User: The target is a bacterial glutaredoxin, and the binder is a nanobody.

Target sequence: MRQAEVVVYLSRSCFYCIRAKHLLHNKGVSYASIIVDSDPALWDEMEARSGRSTVPQIFIDKHPIGGFSDMAELDRQGLLNPLLFPTTD

Starting nanobody: QVQLVESGGGLVQAGGSLRLSCVVSGSVPRHHITGWYRQAPGKQRELVAAILGEDLIVYVDSVKGRFTISKDNAKKTVYLQMNSLKPEDTADYFCNLIQINLPGSSVWGQGTQVTVSS

The predicted pose of the binder on its target:
Amino acid sequence: MRQAEVVVYLSRSCFYCIRAKHLLHNKGVSYASIIVDSDPALWDEMEARSGRSTVPQIFIDKHPIGGFSDMAELDRQGLLNPLLFPTTD
Amino acid sequence: QVQLVESGGGLVQAGGSLRLSCVVSGSVPRHHITGWYRQAPGKQRELVAAILGEDLIVYVDSVKGRFTISKDNAKKTVYLQMNSLKPEDTADYFCNLIQINLPGSSVWGQGTQVTVSS
């Protein structure tokens, strides 16, 4: 079992970004942070990849899974752990 | 606006195989998750397998090595190939599509019954 690549677009003054980081921490997941504060190019990059202009936006193995509420819902449905810790075939 | 229609369920003996199909119609957003869930009598619905976008595939442990999820974009169809079926695989199987970053956007099919006899 391996950990997927996790990337989070976030800002420093964002409550849901804190909640997203907390959920990932509780799963024992390492992730890369892309801080979008005052950087229009990073905001544009986030919007191009996710289709949304809000933070946070979470990517697992380069696939967008949405913001905090989307990630929490995947967790409730039992889909988040298999995404974070895929089995090798 | 998105609609899902499952087919391929039925009665099969233990050790047998079935292939479920889920035909997707309507406008599918670029960022989506398609998957199969199942619900046995008296139990909660559970994930079986899912595909994020085009190529990120996940399975639950109980079906790994026996079930294969795939899709055919030309036919707008998601498949679940179920091999080495066991009586505990008996359930209603549901196709699901999640539209990422669209609250309340999960769409379910009507389900297809799989019954595995011993």

Expert: All structures and outcomes here come from a prediction model, not from measurement, and real binding may differ.

User: Numbering each chain sequentially, the first mutant changes the nanobody's CDR3, I to R at position 100. The isoleucine rests against target P64 and I65. What happens?

Expert: The mutant is less likely to bind, by the model, so the starting design remains the incumbent. R100 hydrogen-bonds to the backbone of target S50, but sits near target R52, and the nanobody's N101 loses its bonds to target R52 and Q57. Repulsion between the arginines is a plausible cause.

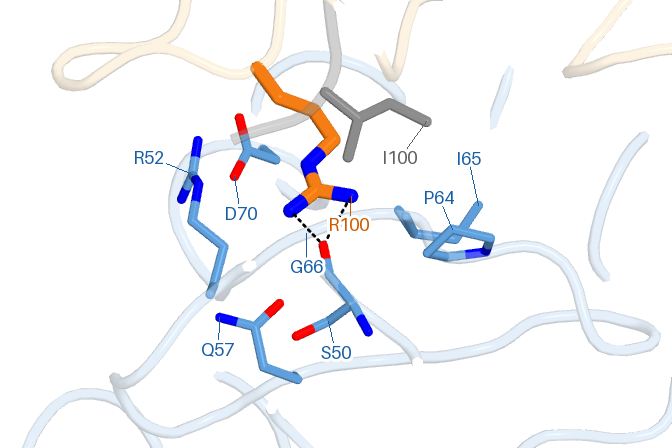
I to R at position 100 near target R52, P64 and I65, with the old side chain gray, the new one orange and target residues blue. These views use one predicted model apiece and draw its polar contacts as dashes; some don't hold up in repeat predictions, and the text doesn't count them.

User: What about N to R at position 101? N101 bonds to target Q57 and, through its backbone, to R52 and D70.

Expert: This is predicted to destabilize the complex greatly. The backbone bond to target R52 survives, but those to D70 and Q57 go. A long, positive side chain probably fits poorly beside the target's arginine.

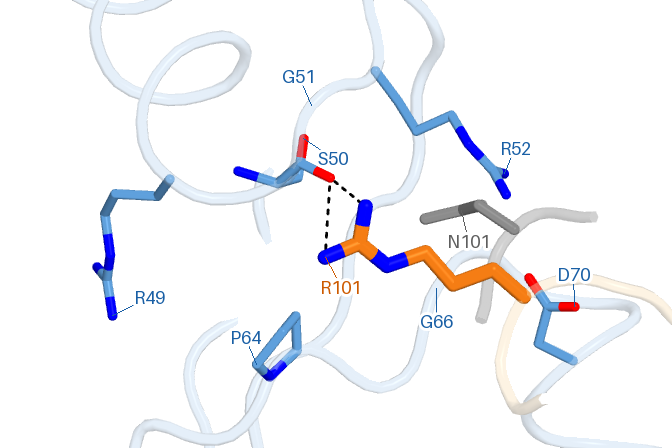
N to R at position 101, with target S50, R52 and D70.

User: In CDR1, I33 lies against target L74 and L79. How does I to V at position 33 fare?

Expert: The model finds it about as likely to bind, and the incumbent stays. Valine only grazes both leucines, so this spot seems to tolerate a slightly smaller hydrophobic residue.

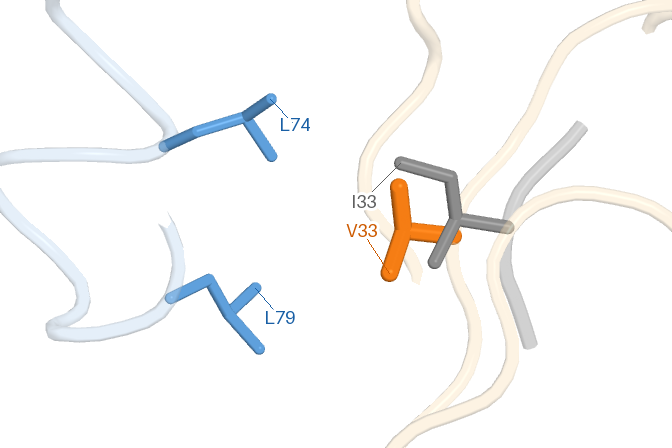
I to V at position 33, with target L74 and L79.

User: Next come L to I at position 56, in CDR2, and I to S at position 98, in CDR3. L56 contacts target H63 and L83, while I98 brushes L74 and Q77.

Expert: Binding becomes far less likely, by the model, which cannot place the nanobody reliably. Serine may be too polar beside target L74, but either change could be responsible.

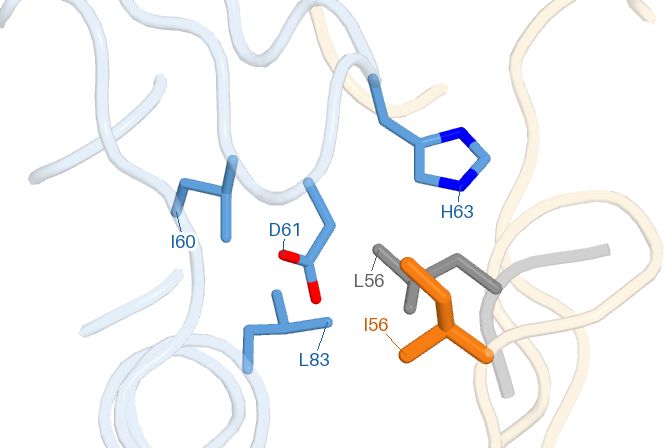
L to I at position 56, with target I60, H63 and L83.

User: And S to T at position 106? This CDR3 serine has no consistent contact with the target.

Expert: The change is predicted to stabilize the complex, and the mutant becomes the incumbent. T106 only skims target E73 and Q77, which hardly explains the gain. Its branched side chain might steady the loop.

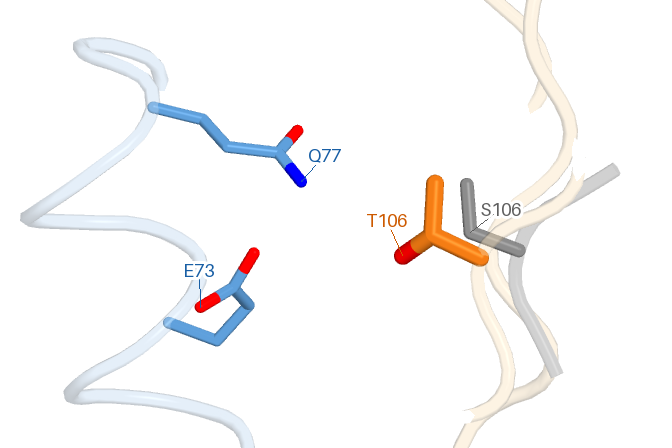
S to T at position 106, with target E73 and Q77.

User: I98 now lightly touches target L74, Q77 and L79. What does I to P at position 98 do?

Expert: It makes binding much less likely, by the model. Proline meets target L74, but the nanobody's I33 and A50 both leave target L79. Proline restricts the backbone and lacks an amide hydrogen, so it may distort the base of CDR3.

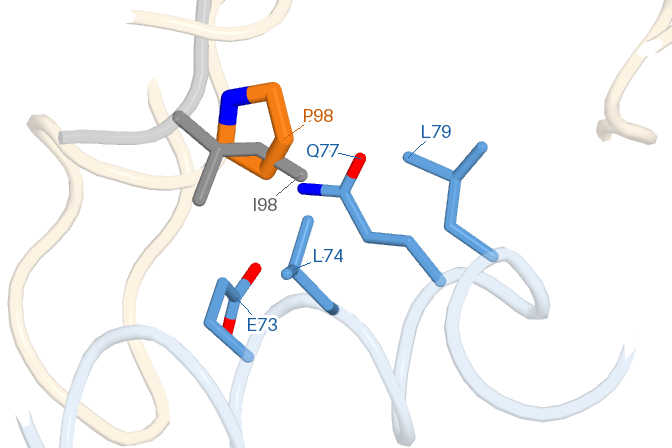
I to P at position 98, with target L74, Q77 and L79, the old binder laid onto the new pose.

User: Take L to F at position 56 with V to I at position 58, both in CDR2. L56 touches target H63, and V58 sits against P82 and L83.

Expert: The pair is predicted to destabilize the complex. F56 adds target I60 and L83, and I58 keeps valine's partners, but CDR1 loses contact with target R49, S50 and L79. The added bulk may nudge the nanobody out of position.

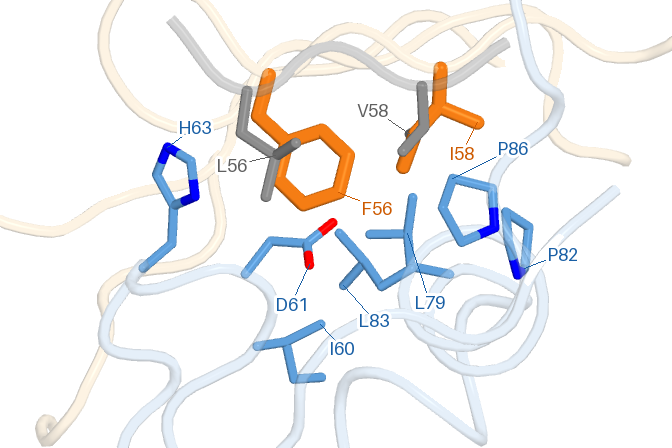
L to F at position 56 and V to I at position 58, with target I60, H63, P82 and L83.

User: How about N to A at position 96 and I to K at position 100, in CDR3? N96 grazes target Q77, and I100 leans on I65.

Expert: By the model, this mutant is far less likely to bind, and no dependable arrangement emerges. Lysine may suit the hydrophobic site as poorly as arginine does, though alanine could contribute.

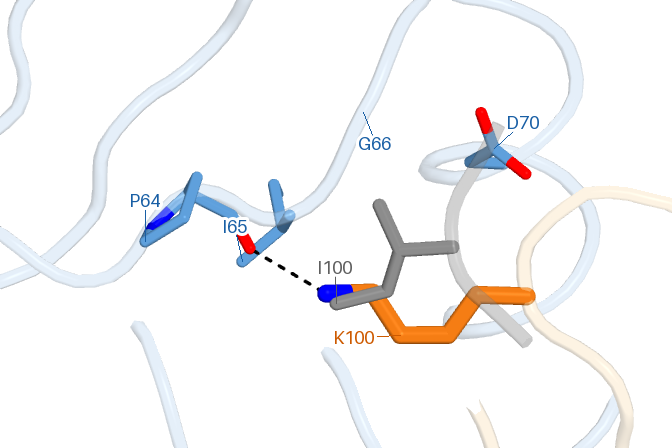
I to K at position 100, with target P64, I65 and D70.

User: Another CDR3 mutant has Q to D at position 99 and T to L at position 106. Q99 brushes target D70, and T106 brushes E73 and Q77.

Expert: A large destabilization is predicted, with the nanobody's placement uncertain. Aspartate could repel target D70, and leucine offers no hydrogen bond to its polar neighbors, but their effects cannot be separated.

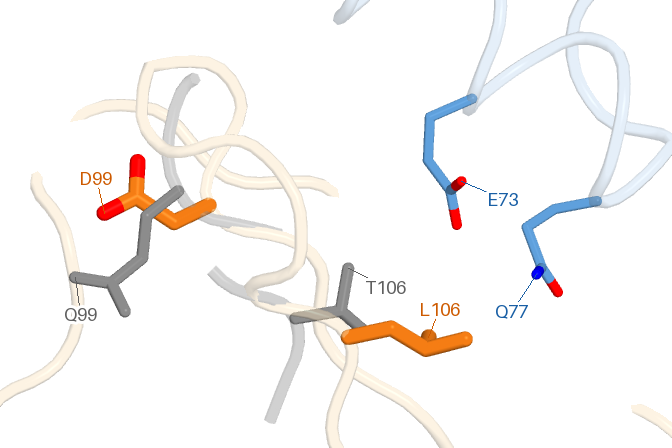
Q to D at position 99 and T to L at position 106, with target E73 and Q77.

User: What about I to V at position 98, where isoleucine skims target L74, Q77 and L79?

Expert: This mutant is more likely to bind, by the model, and takes over as incumbent. V98 settles against target L74, although the nanobody's H31 loses its bond to the backbone of target R49. Valine probably fits more snugly while preserving a backbone shape that proline cannot.

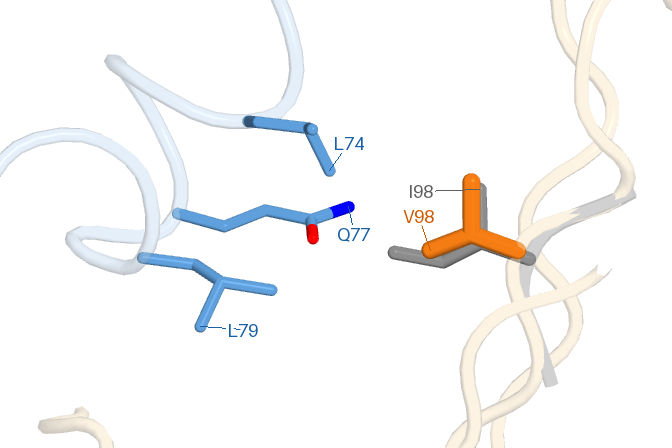
I to V at position 98, with target L74, Q77 and L79.

User: In CDR2, consider L to I at position 52 and D to Y at position 55. L52 lies against target H63 and L83, and D55 hydrogen-bonds to H63.

Expert: Together they are predicted to destabilize the complex severely, leaving no trustworthy pose. Losing the aspartate's bond or reshaping the leucine could each disturb the fit around target H63.

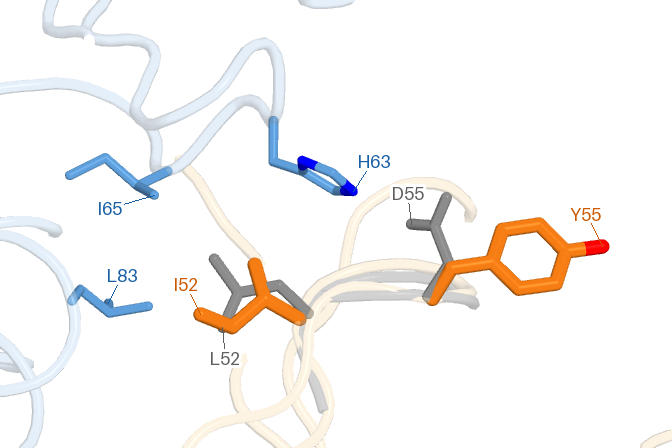
L to I at position 52 and D to Y at position 55, with target H63, I65 and L83, the mutant laid onto the earlier pose.

User: And L to Y at position 52 with L to R at position 56? Both leucines touch target H63, and L52 also reaches L83.

Expert: The model rates binding far less likely. Y52 bonds to the backbone of target P64, and R56 forms a salt bridge with target D61. However, position 52 leaves target L83, and the nanobody's A50 leaves L79. The new polar contacts may not repay the lost hydrophobic ones.

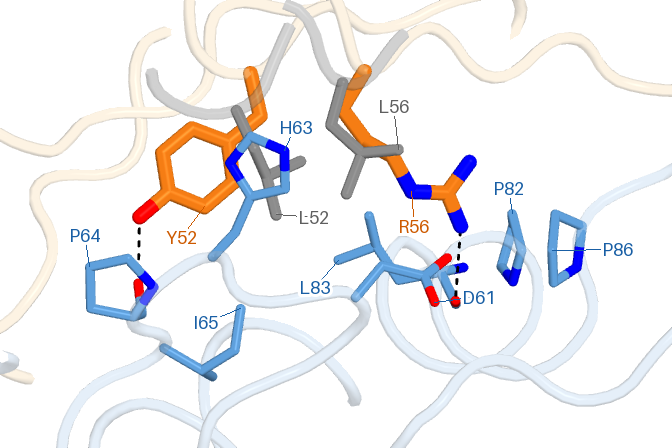
L to Y at position 52 and L to R at position 56, with target D61, H63, P64 and L83.

User: Next is L to Y at position 56 with N to G at position 101. L56 touches target H63, while N101 bonds to Q57 and, by its backbone, to R52 and D70.

Expert: The prediction is a more stable complex, making this the incumbent. Y56 spreads across target I60, D61, H63 and L83 and bonds to the L83 backbone, which phenylalanine's side chain cannot do. G101 keeps both backbone bonds, and the nanobody's P103 now meets target D70. Either change could supply the gain.

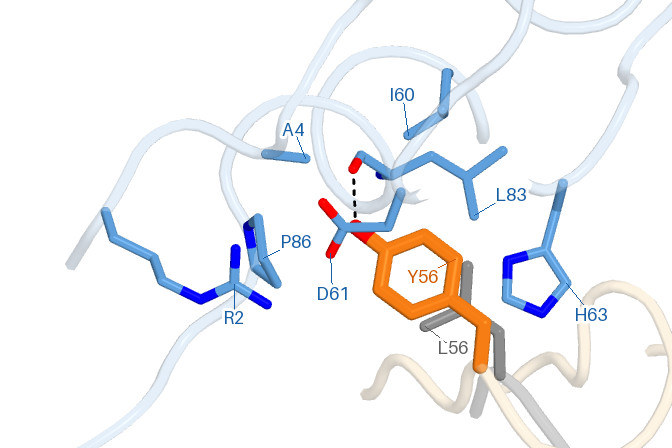
L to Y at position 56, with target I60, D61, H63 and L83.

User: What of G to Y at position 53 and Y to K at position 56? G53, in CDR2, has no lasting target contact, while Y56 covers target I60, D61, H63 and L83.

Expert: Binding is much less likely, by the model, and the nanobody shifts. Y53 takes over target H63 and L83, while K56 pairs with target D89. That salt bridge is probably a poor substitute for the original fit.

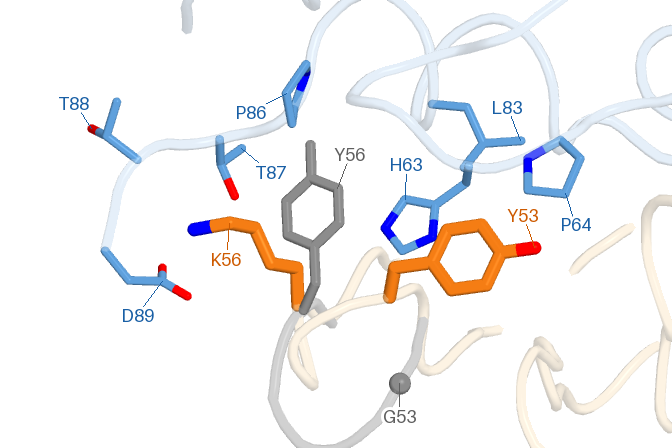
G to Y at position 53 and Y to K at position 56, with target H63, L83 and D89, the old binder laid onto the new pose.

User: Try N to Q at position 96 with G to A at position 101. N96 grazes target Q77, and the G101 backbone bonds to R52 and D70.

Expert: These are predicted to destabilize the complex sharply. Q96 gains a bond to target Q77, but both A101 and the nanobody's P103 lose target D70. Alanine may disfavor a turn that glycine and asparagine adopt readily, though it is not tested alone.

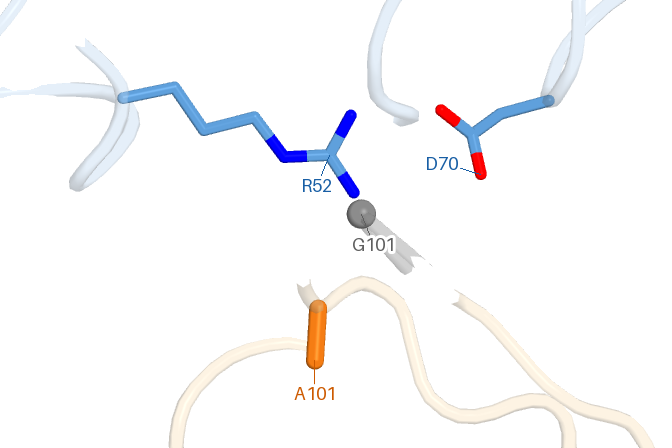
G to A at position 101, with target R52 and D70.

User: How do I to Y at position 100 and G to L at position 101 fare? I100 touches target I65, and G101 bonds to R52 and D70.

Expert: The mutant is far less likely to bind, by the model, and its pose is unresolved. The larger side chains may crowd the loop where it approaches the target.

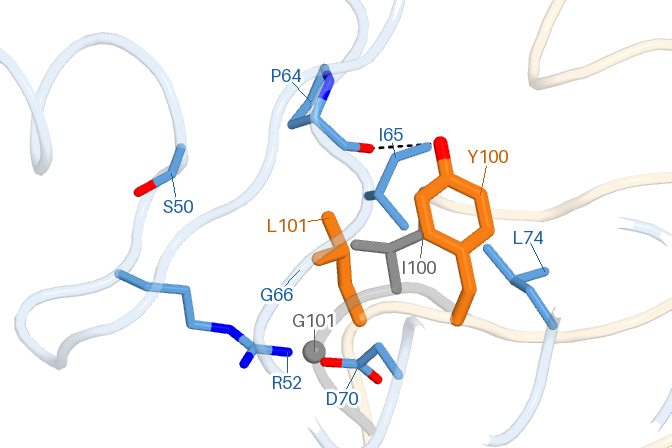
I to Y at position 100 and G to L at position 101, with target R52, I65 and D70.

User: What about V to I at position 58 with N to L at position 96? V58 contacts target P82 and L83, and N96 brushes Q77.

Expert: A less stable complex is predicted. I58 keeps the same partners and L96 only skims target Q77 and L79, while the nanobody's I33 and A50 lose L79. Both mutants carrying I58 lose the I33 contact with target L79, hinting that valine fits better, though each has another change.

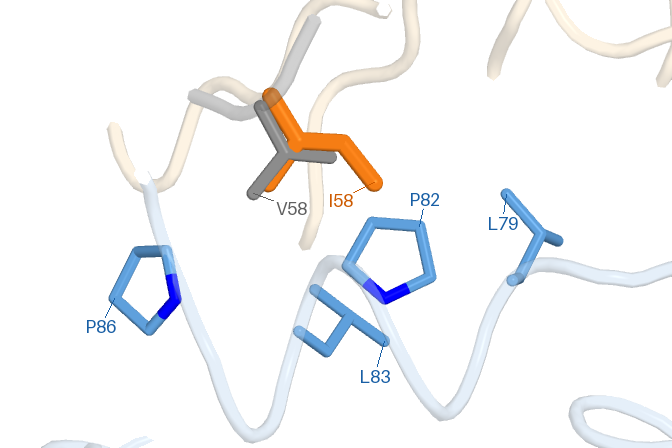
V to I at position 58, with target L79, P82 and L83.

User: Consider D to L at position 55 and G to K at position 101. D55 bonds to target H63, and G101 to R52 and D70.

Expert: By the model, binding is far less likely, with no convincing placement. Leucine cannot make the aspartate's bond, and lysine brings positive charge near target R52. Either might be enough.

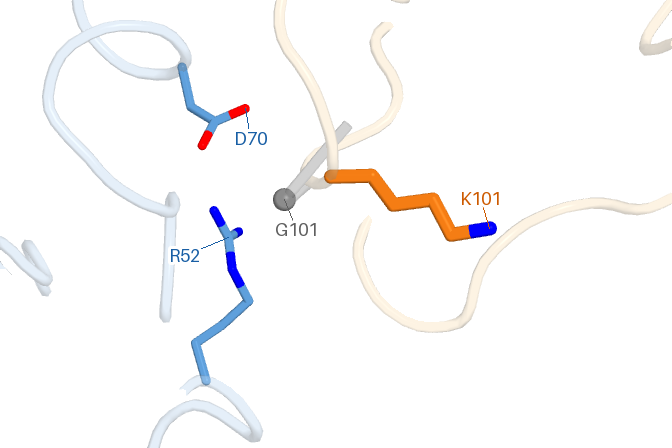
G to K at position 101, with target R52 and D70.

User: And L to Y at position 102 with P to G at position 103, in CDR3? L102 grazes target D70, and P103 rests against S69 and D70.

Expert: The pair is predicted to stabilize the complex and becomes the incumbent. The backbones of Y102, G103 and G104 all now bond to target D70. Replacing proline frees an amide hydrogen and may let the loop curl around the aspartate, though tyrosine's share is unknown.

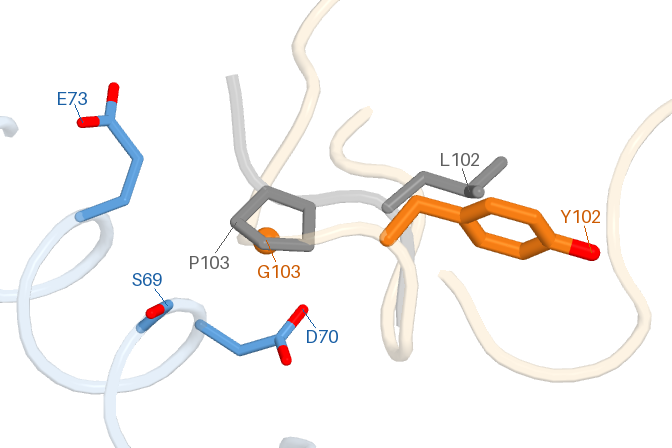
L to Y at position 102 and P to G at position 103, with target S69, D70 and E73.

User: Which design is best overall, and what does this target want?

Expert: That incumbent, carrying Y56, V98, G101, Y102, G103 and T106, is much more likely to bind than the start, by the model, and its interface is predicted with confidence.

Final nanobody: QVQLVESGGGLVQAGGSLRLSCVVSGSVPRHHITGWYRQAPGKQRELVAAILGEDYIVYVDSVKGRFTISKDNAKKTVYLQMNSLKPEDTADYFCNLVQIGYGGSTVWGQGTQVTVSS

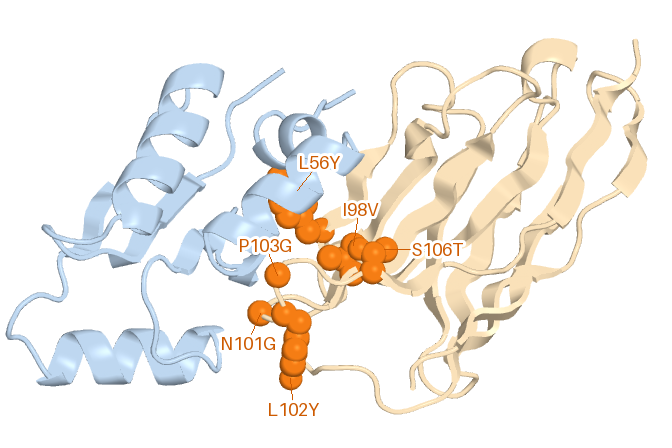
The whole final complex, target pale blue and nanobody pale orange, with side chains that differ from the start as orange spheres.

The predictions favor modest hydrophobic side chains at nanobody positions 33, 47, 50, 52, 58 and 98, covering target L74, L79, P82 and L83, with I100 against target P64 and I65. Near target H63, they favor keeping D55 and placing tyrosine at 56. Target D70 appears to want backbone hydrogen bonds from positions 101 to 104, with glycine at 101 and 103, while the hydroxyls of the nanobody's Y37 and T106 suit target Q77.

They disfavor positive charge at 100 or 101 near target R52, bulk at 101, proline at 98, and new polar contacts gained at the expense of the hydrophobic fit around target L79.